Fitting a nanobody to a bacterial PIN domain

How can one binder satisfy greasy helical side chains, scattered charges and the polar backbone of a loop all at once? That is the problem posed by this site on a bacterial PIN domain-containing protein.

Target sequence: MEFLVDSSVWVALFLDFDTQHEKAARAISHINGPIFTPYCVIVEVATVLAYKHSKAQADAFLGYLSENRDIALIENVIEEEIMFYRSITKNVSFTDSSLIFLAKKLDARLITFDLELARIAKSM

Starting nanobody: EVQLVESGGGQVETGGSLRLSCQASGSVTRFYNSAWFRQRPGKEREFVATILGGGGFTTYGSSVKGRFTISRDNAKSTVYLQMNSLKPEDTAVYYCYANIDGSQSWGQGTQVTVSS

Folding the sequences together gives this model.
């Protein structure tokens, strides 16, 4: 089973004062396969950690990704992601739309705190 | 088949220390994530600590941060929980959890009792 983890889950995991921290730690600890991590997630998480905490915490996240053999760093497929976003009528962010698309394309389980996003990713 | 066996539980006074061990039996090719959970009397099972991937990232529940340390020895297929400055509120059954060779495994639990 392959997985794709939403940016908000990564952020909560790397911010131990976040109200969702323990929920994120539990969710991530139960992952039992490779985690696909697209560039859009990397950008969002590293940027948020730098603003909400410090550059050092963003460095810790990036180091974890580059050093962990369970992480599969992947490229976004920009043209396909644009076409997918334009094809849906739901009011979602481009990043959320890209995650839904990639989860389906890669046959990966999307890990997110957003129940609606998770439901959409399963049902497509 | 991989089994997880916890050890190191027992009785200890407030302020004391214990080290829990969780050893995987059988042929183990790869750990992904390992964690400790606990179930306090009358409570749901709760997160204590996790060590992710090959051991590059650790994090803790807020109630144990600064007192507990998770570690792993991959050569021995063993996960540890060092528990310092123990409090009566830490009294619980402690469960080891690990993702081993793509499967989720739980130990049977070990009792920790912290007396006043």
């Amino acid at each position: 089973m392959e997985f794709l983890v939403d940016s908000s889950v990564w952020v909560a995991l790397f911010l131990d004062f976040d109200t969702q921290h323990e929920k994120a730690a539990r969710a991530i600890s139960h992952i039992n396969g490779p985690i696909f991590t697209p560039y859009c997630v990397i950008v969002e998480v590293a940027t948020v950690l730098a603003y909400k905490h410090s550059k050092a915490q963003a460095d810790a996240f990036l180091g974890y990704l580059s050093e962990n053999r369970d992480i599969a760093l992947i490229e976004n497929v920009i043209e396909e992601e644009i076409m997918f976003y334009r094809s849906i009528t739901k009011n979602v962010s481009f990043t959320d739309s890209s995650l839904i698309f990639l989860a389906k394309k890669l046959d990966a389980r999307l890990i997110t705190f957003d129940l609606e996003l998770a439901r959409i990713a399963k049902s497509m | 088949e991989v089994q997880l066996v916890e050890s190191g539980g027992g009785q200890v006074e407030t302020g004391g220390s214990l080290r829990l061990s969780c050893q995987a039996s059988g042929s183990v090719t790869r750990f992904y994530n390992s964690a400790w959970f606990r179930q306090r009397p009358g409570k749901e099972r709760e997160f204590v600590a996790t060590i992710l991937g090959g051991g590059g990232f650790t994090t803790y529940g807020s109630s144990v941060k600064g007192r507990f340390t998770i570690s792993r020895d991959n050569a021995k297929s063993t996960v540890y929980l060092q528990m310092n400055s123990l409090k009566p509120e830490d009294t619980a059954v402690y469960y080891c959890y690990a993702n081993i060779d793509g499967s989720q495994s739980w130990g049977q639990g070990t009792q920790v009792t912290v007396s006043s």

All structures and binding verdicts here are computed predictions, untested by experiment. Numbering runs sequentially along each chain, not by an antibody scheme. Residues belong to the binder unless marked as the target's. Each design mutates the template, meaning the best design so far.

1. Problem: Predict how G54Q with S103R affects complex formation. Solution: Complex formation is predicted to be favoured, and this design becomes the template. In CDR2, Gly54 grazes target Asn68, whereas the longer Gln54 brushes target Arg69. Position 103 in CDR3 makes no lasting contact as serine or arginine. These contacts do not explain the gain, and neither mutation can be credited alone.

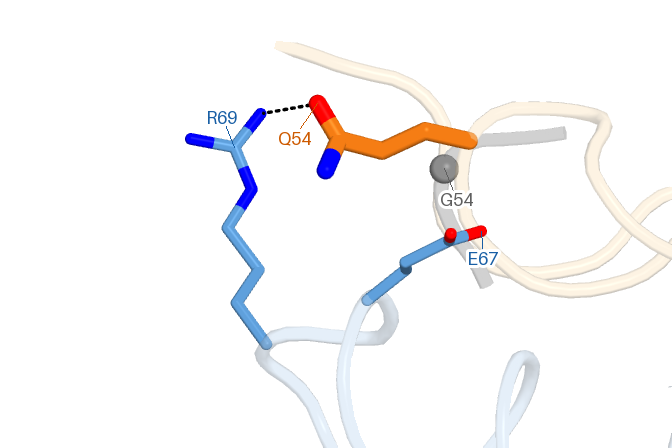
G54Q near target Glu67 and Arg69, with the old side chain in gray, the new in orange and target residues in blue. Each close-up shows one of several predicted models, with close polar atoms joined by dashes; the text counts only contacts that most of the models share.

2. Problem: Is R30V with F57W expected to bind less well than the template? Solution: Yes, much weaker binding is predicted. Val30 in CDR1 removes a positive charge beside target Arg69 but scarcely reaches that residue. In CDR2, Phe57 rests against target Leu13, Phe14 and Tyr64, and Trp57 loses the Tyr64 contact. The larger ring may fit poorly, though either mutation could be responsible.

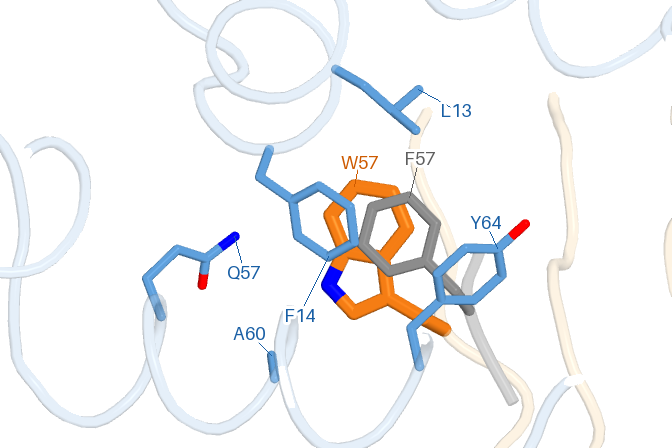
F57W with target Leu13, Phe14 and Tyr64.

3. Problem: Is Y97N an upgrade? Solution: No, it is predicted to be a large downgrade. Tyr97 in CDR3 lies against target His30, while Asn97 only skims target Ser29 and His30. Leu52 and Gln104 also lose packing contacts. A short amide probably cannot replace the broad face of an aromatic ring.

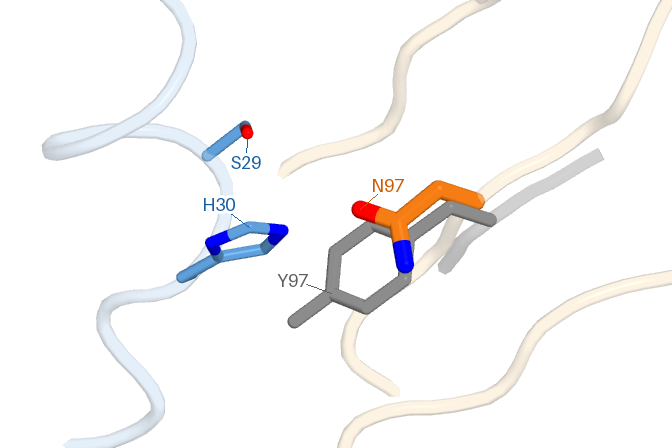
Y97N with target Ser29 and His30.

4. Problem: Would swapping the template for R30S with L52F improve our hit? Solution: No, the prediction is a major setback. Arg30 sits near target Arg69, and Leu52 in CDR2 nestles against target Ile28, Ser29 and Tyr64. The variant has no reliable docked arrangement, so its contacts are unknown. Phenylalanine may crowd the leucine's space, but the mutations' effects cannot be separated.

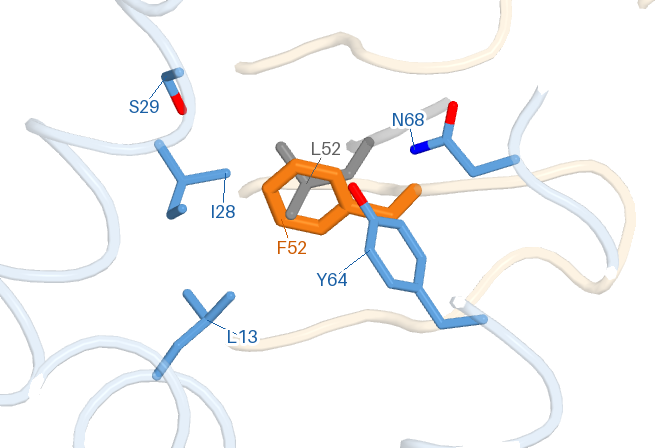
L52F with target Ile28, Ser29 and Tyr64.

5. Problem: What verdict would you give R30P with Y32W? Solution: Unfavourable; predicted binding drops sharply. In the template, Arg30 is close to target Arg69 and Tyr32 leans on target Asp70. Neither Pro30 nor Trp32 holds a stable contact. Proline's rigidity or tryptophan's bulk could be pulling CDR1 out of position.

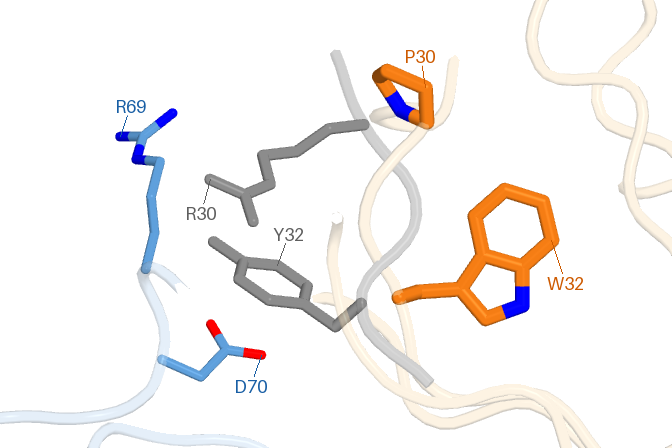
Y32W and R30P with target Arg69 and Asp70.

6. Problem: Predict the effect of N33K with T59N on complex formation. Solution: Complex formation is predicted to be strongly disfavoured. Asn33 in CDR1 hydrogen-bonds to the backbone of target Ile28 and touches target Ser29, while Thr59 in CDR2 bonds to target His21. The variant cannot be placed with confidence. Both mutations lengthen a short polar side chain, and either might spoil a close fit.

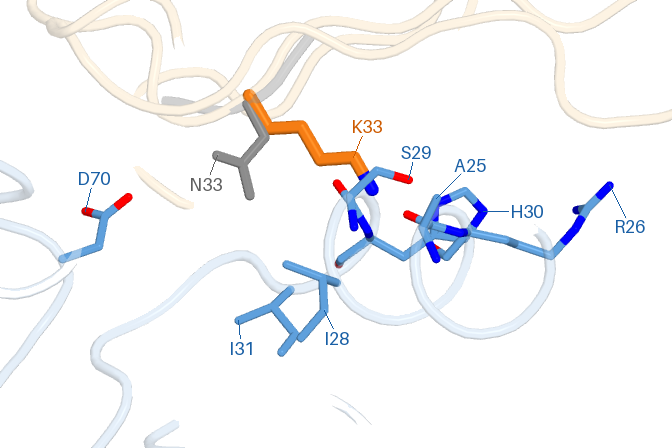
N33K laid onto the earlier design's pose, with target Ile28, Ser29 and Ile31.

7. Problem: Should T59A be expected to bind less well than the template? Solution: Yes, far weaker binding is expected. Thr59 both packs against and hydrogen-bonds to target His21. Ala59 has no hydroxyl and makes only glancing contact with target Leu13, His21 and Ala25. The neighbouring Tyr60 also loses its backbone bond to that histidine, suggesting that threonine steadies this stretch.

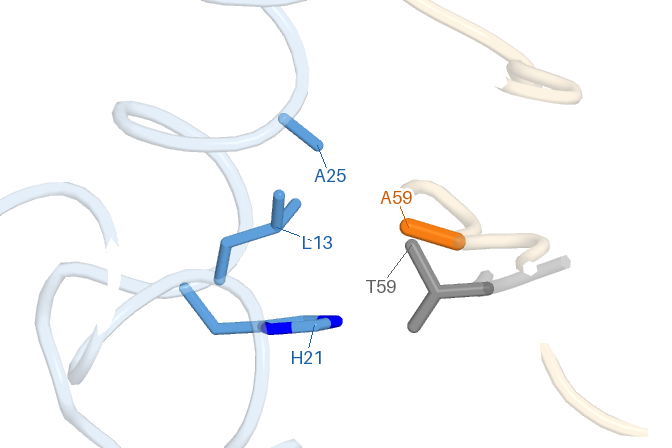
T59A with target Leu13, His21 and Ala25.

8. Problem: Is R30Y an upgrade? Solution: Yes, it is a predicted upgrade and becomes the template. Arg30 puts a positive charge near the positive target Arg69. Tyr30 instead packs against target Arg69 and Asp70 and hydrogen-bonds to the aspartate. Replacing likely repulsion with a ring and a hydroxyl plausibly outweighs the loss of Gln104's packing on target Asn32.

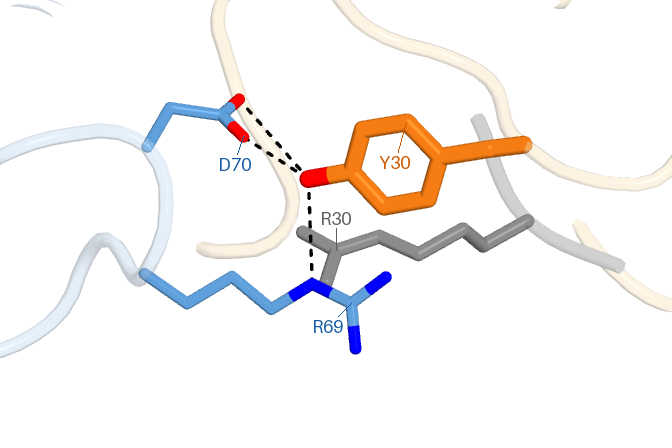
R30Y with target Arg69 and Asp70.

9. Problem: Would adopting N33Y with F57Q improve our hit? Solution: No, a severe setback is predicted. Asn33 now bonds to the backbone of target Ile28 and Ile31, and Phe57 covers target Leu13, Phe14 and Tyr64. No dependable pose emerges for the variant. Tyrosine may be too large for the first spot, glutamine too polar for the second, or both.

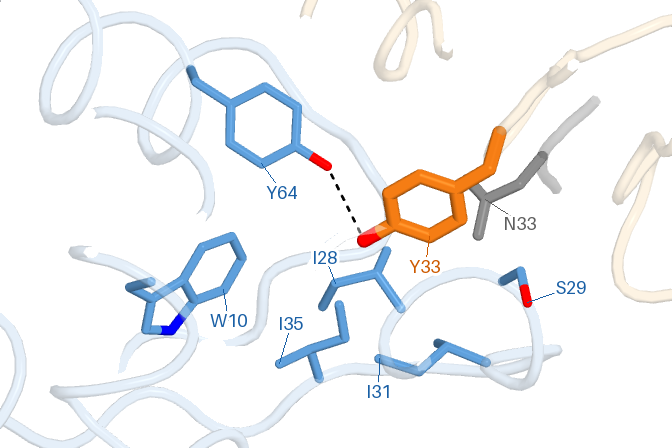
N33Y with target Ile28, Ser29 and Ile31.

10. Problem: What is your verdict on Y32F with G53I? Solution: Unfavourable; modelled binding falls steeply. Tyr32 rests on target Asn32, Gly33 and Asp70, while Gly53 in CDR2 lightly touches target Asn68 and Asp70. The variant's placement is uncertain. It loses a hydroxyl and gains branched bulk beside polar residues, and this design cannot show which matters.

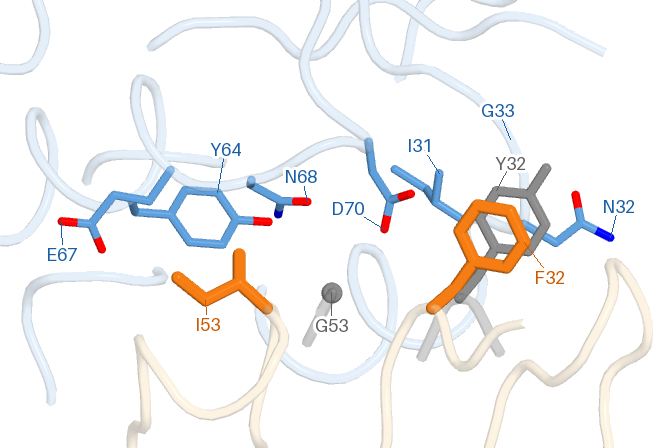
Y32F and G53I with target Asn32, Gly33, Asn68 and Asp70.

11. Problem: Predict the outcome of G102A for complex formation. Solution: It is predicted to be essentially unaffected, and the template stays. The backbone of Gly102 in CDR3 hydrogen-bonds to target Asn32, which Ala102 merely grazes. Gln104 regains its packing on that asparagine, while Tyr32 and Phe57 shed some of theirs. The backbone bond appears dispensable.

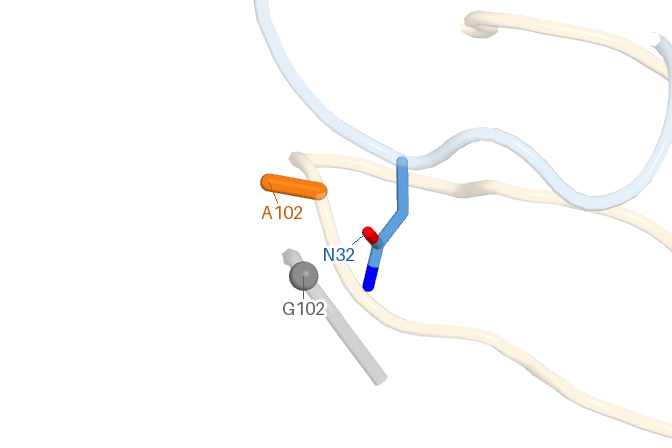
G102A with target Asn32.

12. Problem: Is N99T expected to bind less well than the template? Solution: No, comparable binding is predicted, and the mutation is not kept. Asn99 in CDR3 bonds to the backbone of target Ser29 and Ile31. Thr99 loses those bonds but still packs on target Asn32, joined by Gln104. That packing may compensate, or the bonds may contribute little.

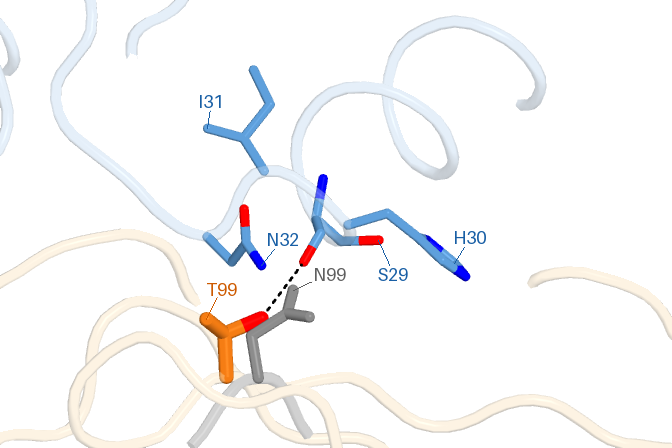
N99T with target Ser29, Ile31 and Asn32.

13. Problem: Is Y32Q an upgrade? Solution: Yes, an upgrade is predicted, and the template takes on Gln32. Tyr32 simply packs against target Asn32, Gly33 and Asp70. Gln32 keeps the asparagine and aspartate contacts and hydrogen-bonds to the backbone of target Ile31 and Gly33, while Gln104 packs on target Asn32 again. A flexible amide, able to donate and accept hydrogen bonds, seems well suited to this exposed loop.

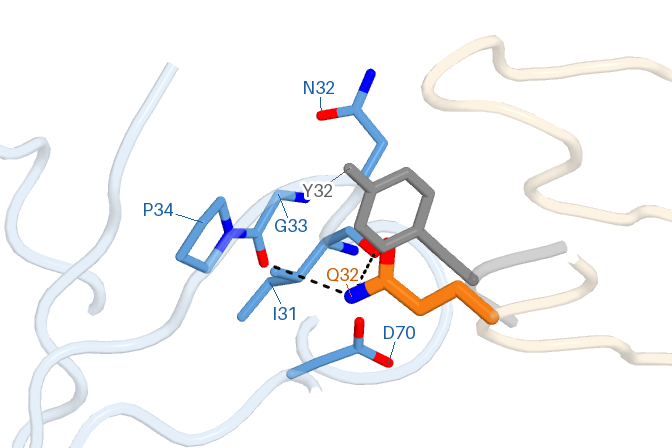
Y32Q with target Ile31, Asn32, Gly33 and Asp70.

14. Problem: Would switching to G53V improve our hit? Solution: No, it is a large predicted setback. Like glycine, Val53 only brushes target Asn68 and Asp70. Tyr30 gains a hydrogen bond to target Arg69, but Gln32 loses its backbone bonds and its packing on target Asn32. The added bulk seems to dislodge Gln32.

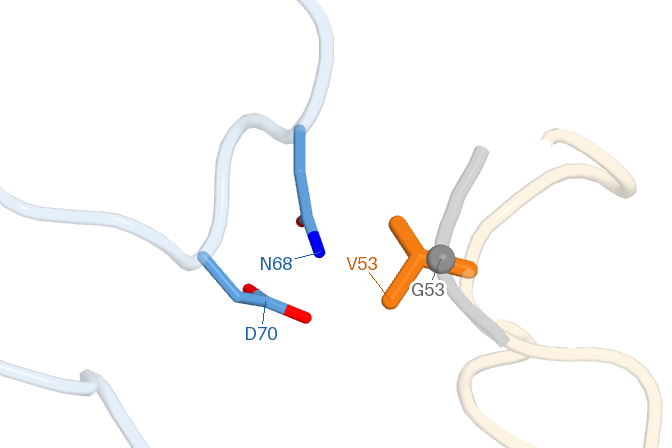
G53V with target Asn68 and Asp70.

15. Problem: What verdict would you give Q32I with N33W? Solution: Unfavourable; expected binding is far lower. Between them, Gln32 and Asn33 bond to the backbone of target Ile28, Ile31 and Gly33. The variant has no trustworthy pose. Trading both amides for hydrophobic bulk probably leaves that backbone unsatisfied, though each mutation's share is unknown.

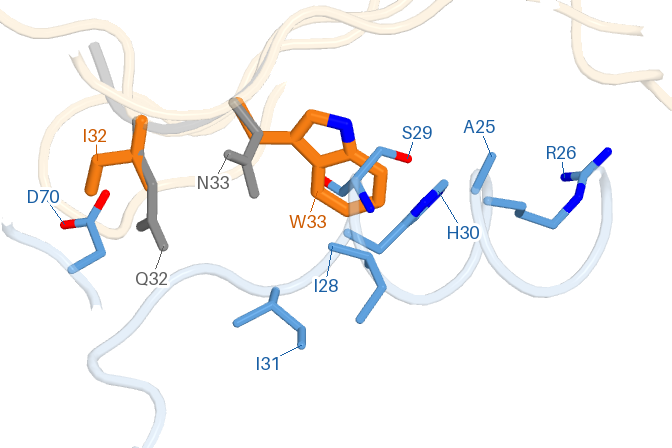
Q32I and N33W laid onto the earlier design's pose, with target Ile28, Ile31 and Asp70.

16. Problem: Predict how G55L with Y97K affects complex formation. Solution: It is predicted to be heavily disfavoured. Gly55 in CDR2 just reaches target Glu67, and Tyr97 packs on target His30. The variant does not settle into a credible complex. Losing the ring could suffice, as with Y97N, but Leu55 may also contribute.

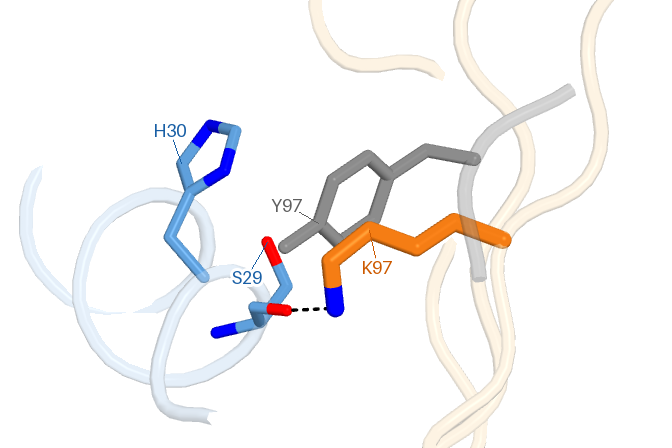
Y97K with target Ser29 and His30.

17. Problem: Should L52Q be expected to bind less well than the template? Solution: Yes, much weaker binding is expected. Leu52 fits among target Leu13, Ile28, Ser29 and Tyr64, and with Gln52 no convincing pose is found. Burying a polar amide in this largely greasy patch is probably costly. Together with the design containing L52F, this suggests that both polarity and size matter.

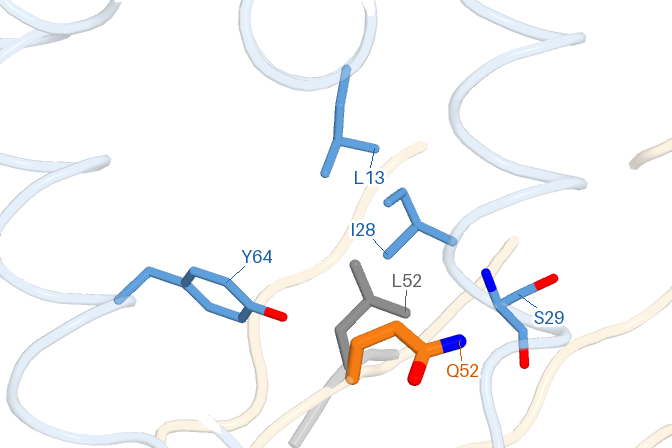
L52Q laid onto the earlier design's pose, with target Leu13, Ile28, Ser29 and Tyr64.

18. Problem: Is G53I by itself an upgrade? Solution: No, it is a steep predicted downgrade. Gly53 skims target Asn68 and Asp70, and Ile53 adds only a faint touch on target Tyr64. Tyr30, Gln32 and Tyr97 gain hydrogen bonds to target Arg69, Asp70 and His30 respectively, yet Gln32 leaves the target backbone, as it does with G53V. The new bonds apparently cannot repay that loss.

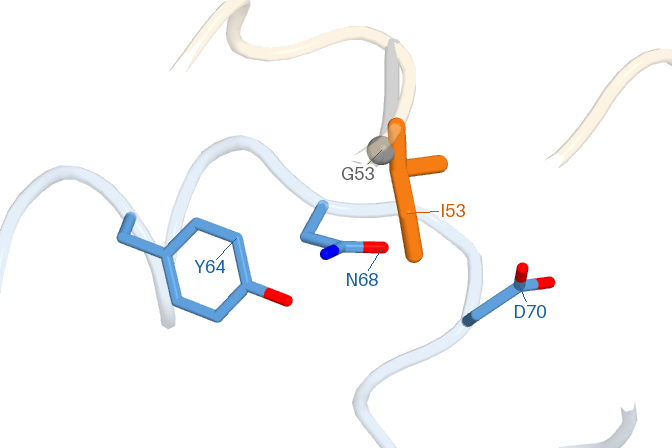
G53I with target Tyr64, Asn68 and Asp70.

The best design overall is design 13, which carries R30Y, Y32Q, G54Q and S103R. Its modelled interface is confident, and it is predicted to bind far better than the starting nanobody.

Final sequence: EVQLVESGGGQVETGGSLRLSCQASGSVTYFQNSAWFRQRPGKEREFVATILGQGGFTTYGSSVKGRFTISRDNAKSTVYLQMNSLKPEDTAVYYCYANIDGRQSWGQGTQVTVSS

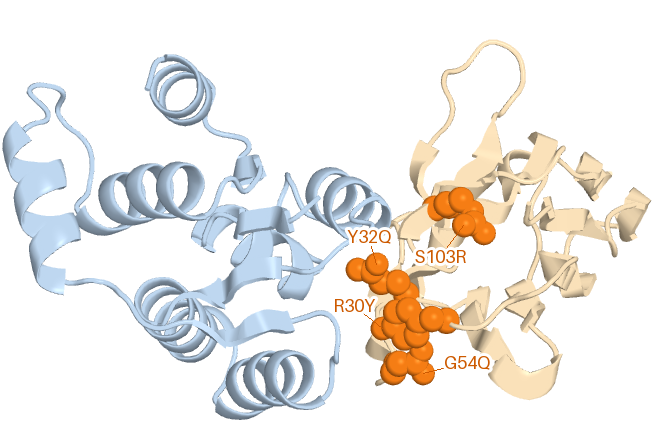
The final complex, with the target in pale blue, the binder in pale orange and side chains that differ from the start as orange spheres.

What does this target want? On its helices, the predictions favour leucine at binder position 52 in the hydrophobic patch, an aromatic ring at 97 against target His30, and threonine at 59 bonding to target His21. Along its exposed backbone they favour glutamine at 32, and beside target Arg69 and Asp70, tyrosine at 30. Asn33 and Phe57 also look worth keeping, although they are only ever mutated alongside other residues. Framework residues Phe37, Phe47, Ser62 and Lys65 add contacts, including a salt bridge from Lys65 to target Asp16, but their importance is untested. Positions 99 and 102 tolerate the modest changes tried.

The predictions argue against a positive charge at 30, branched side chains in place of Gly53, a polar residue at 52, and removing the hydroxyl at 59 or the ring at 97.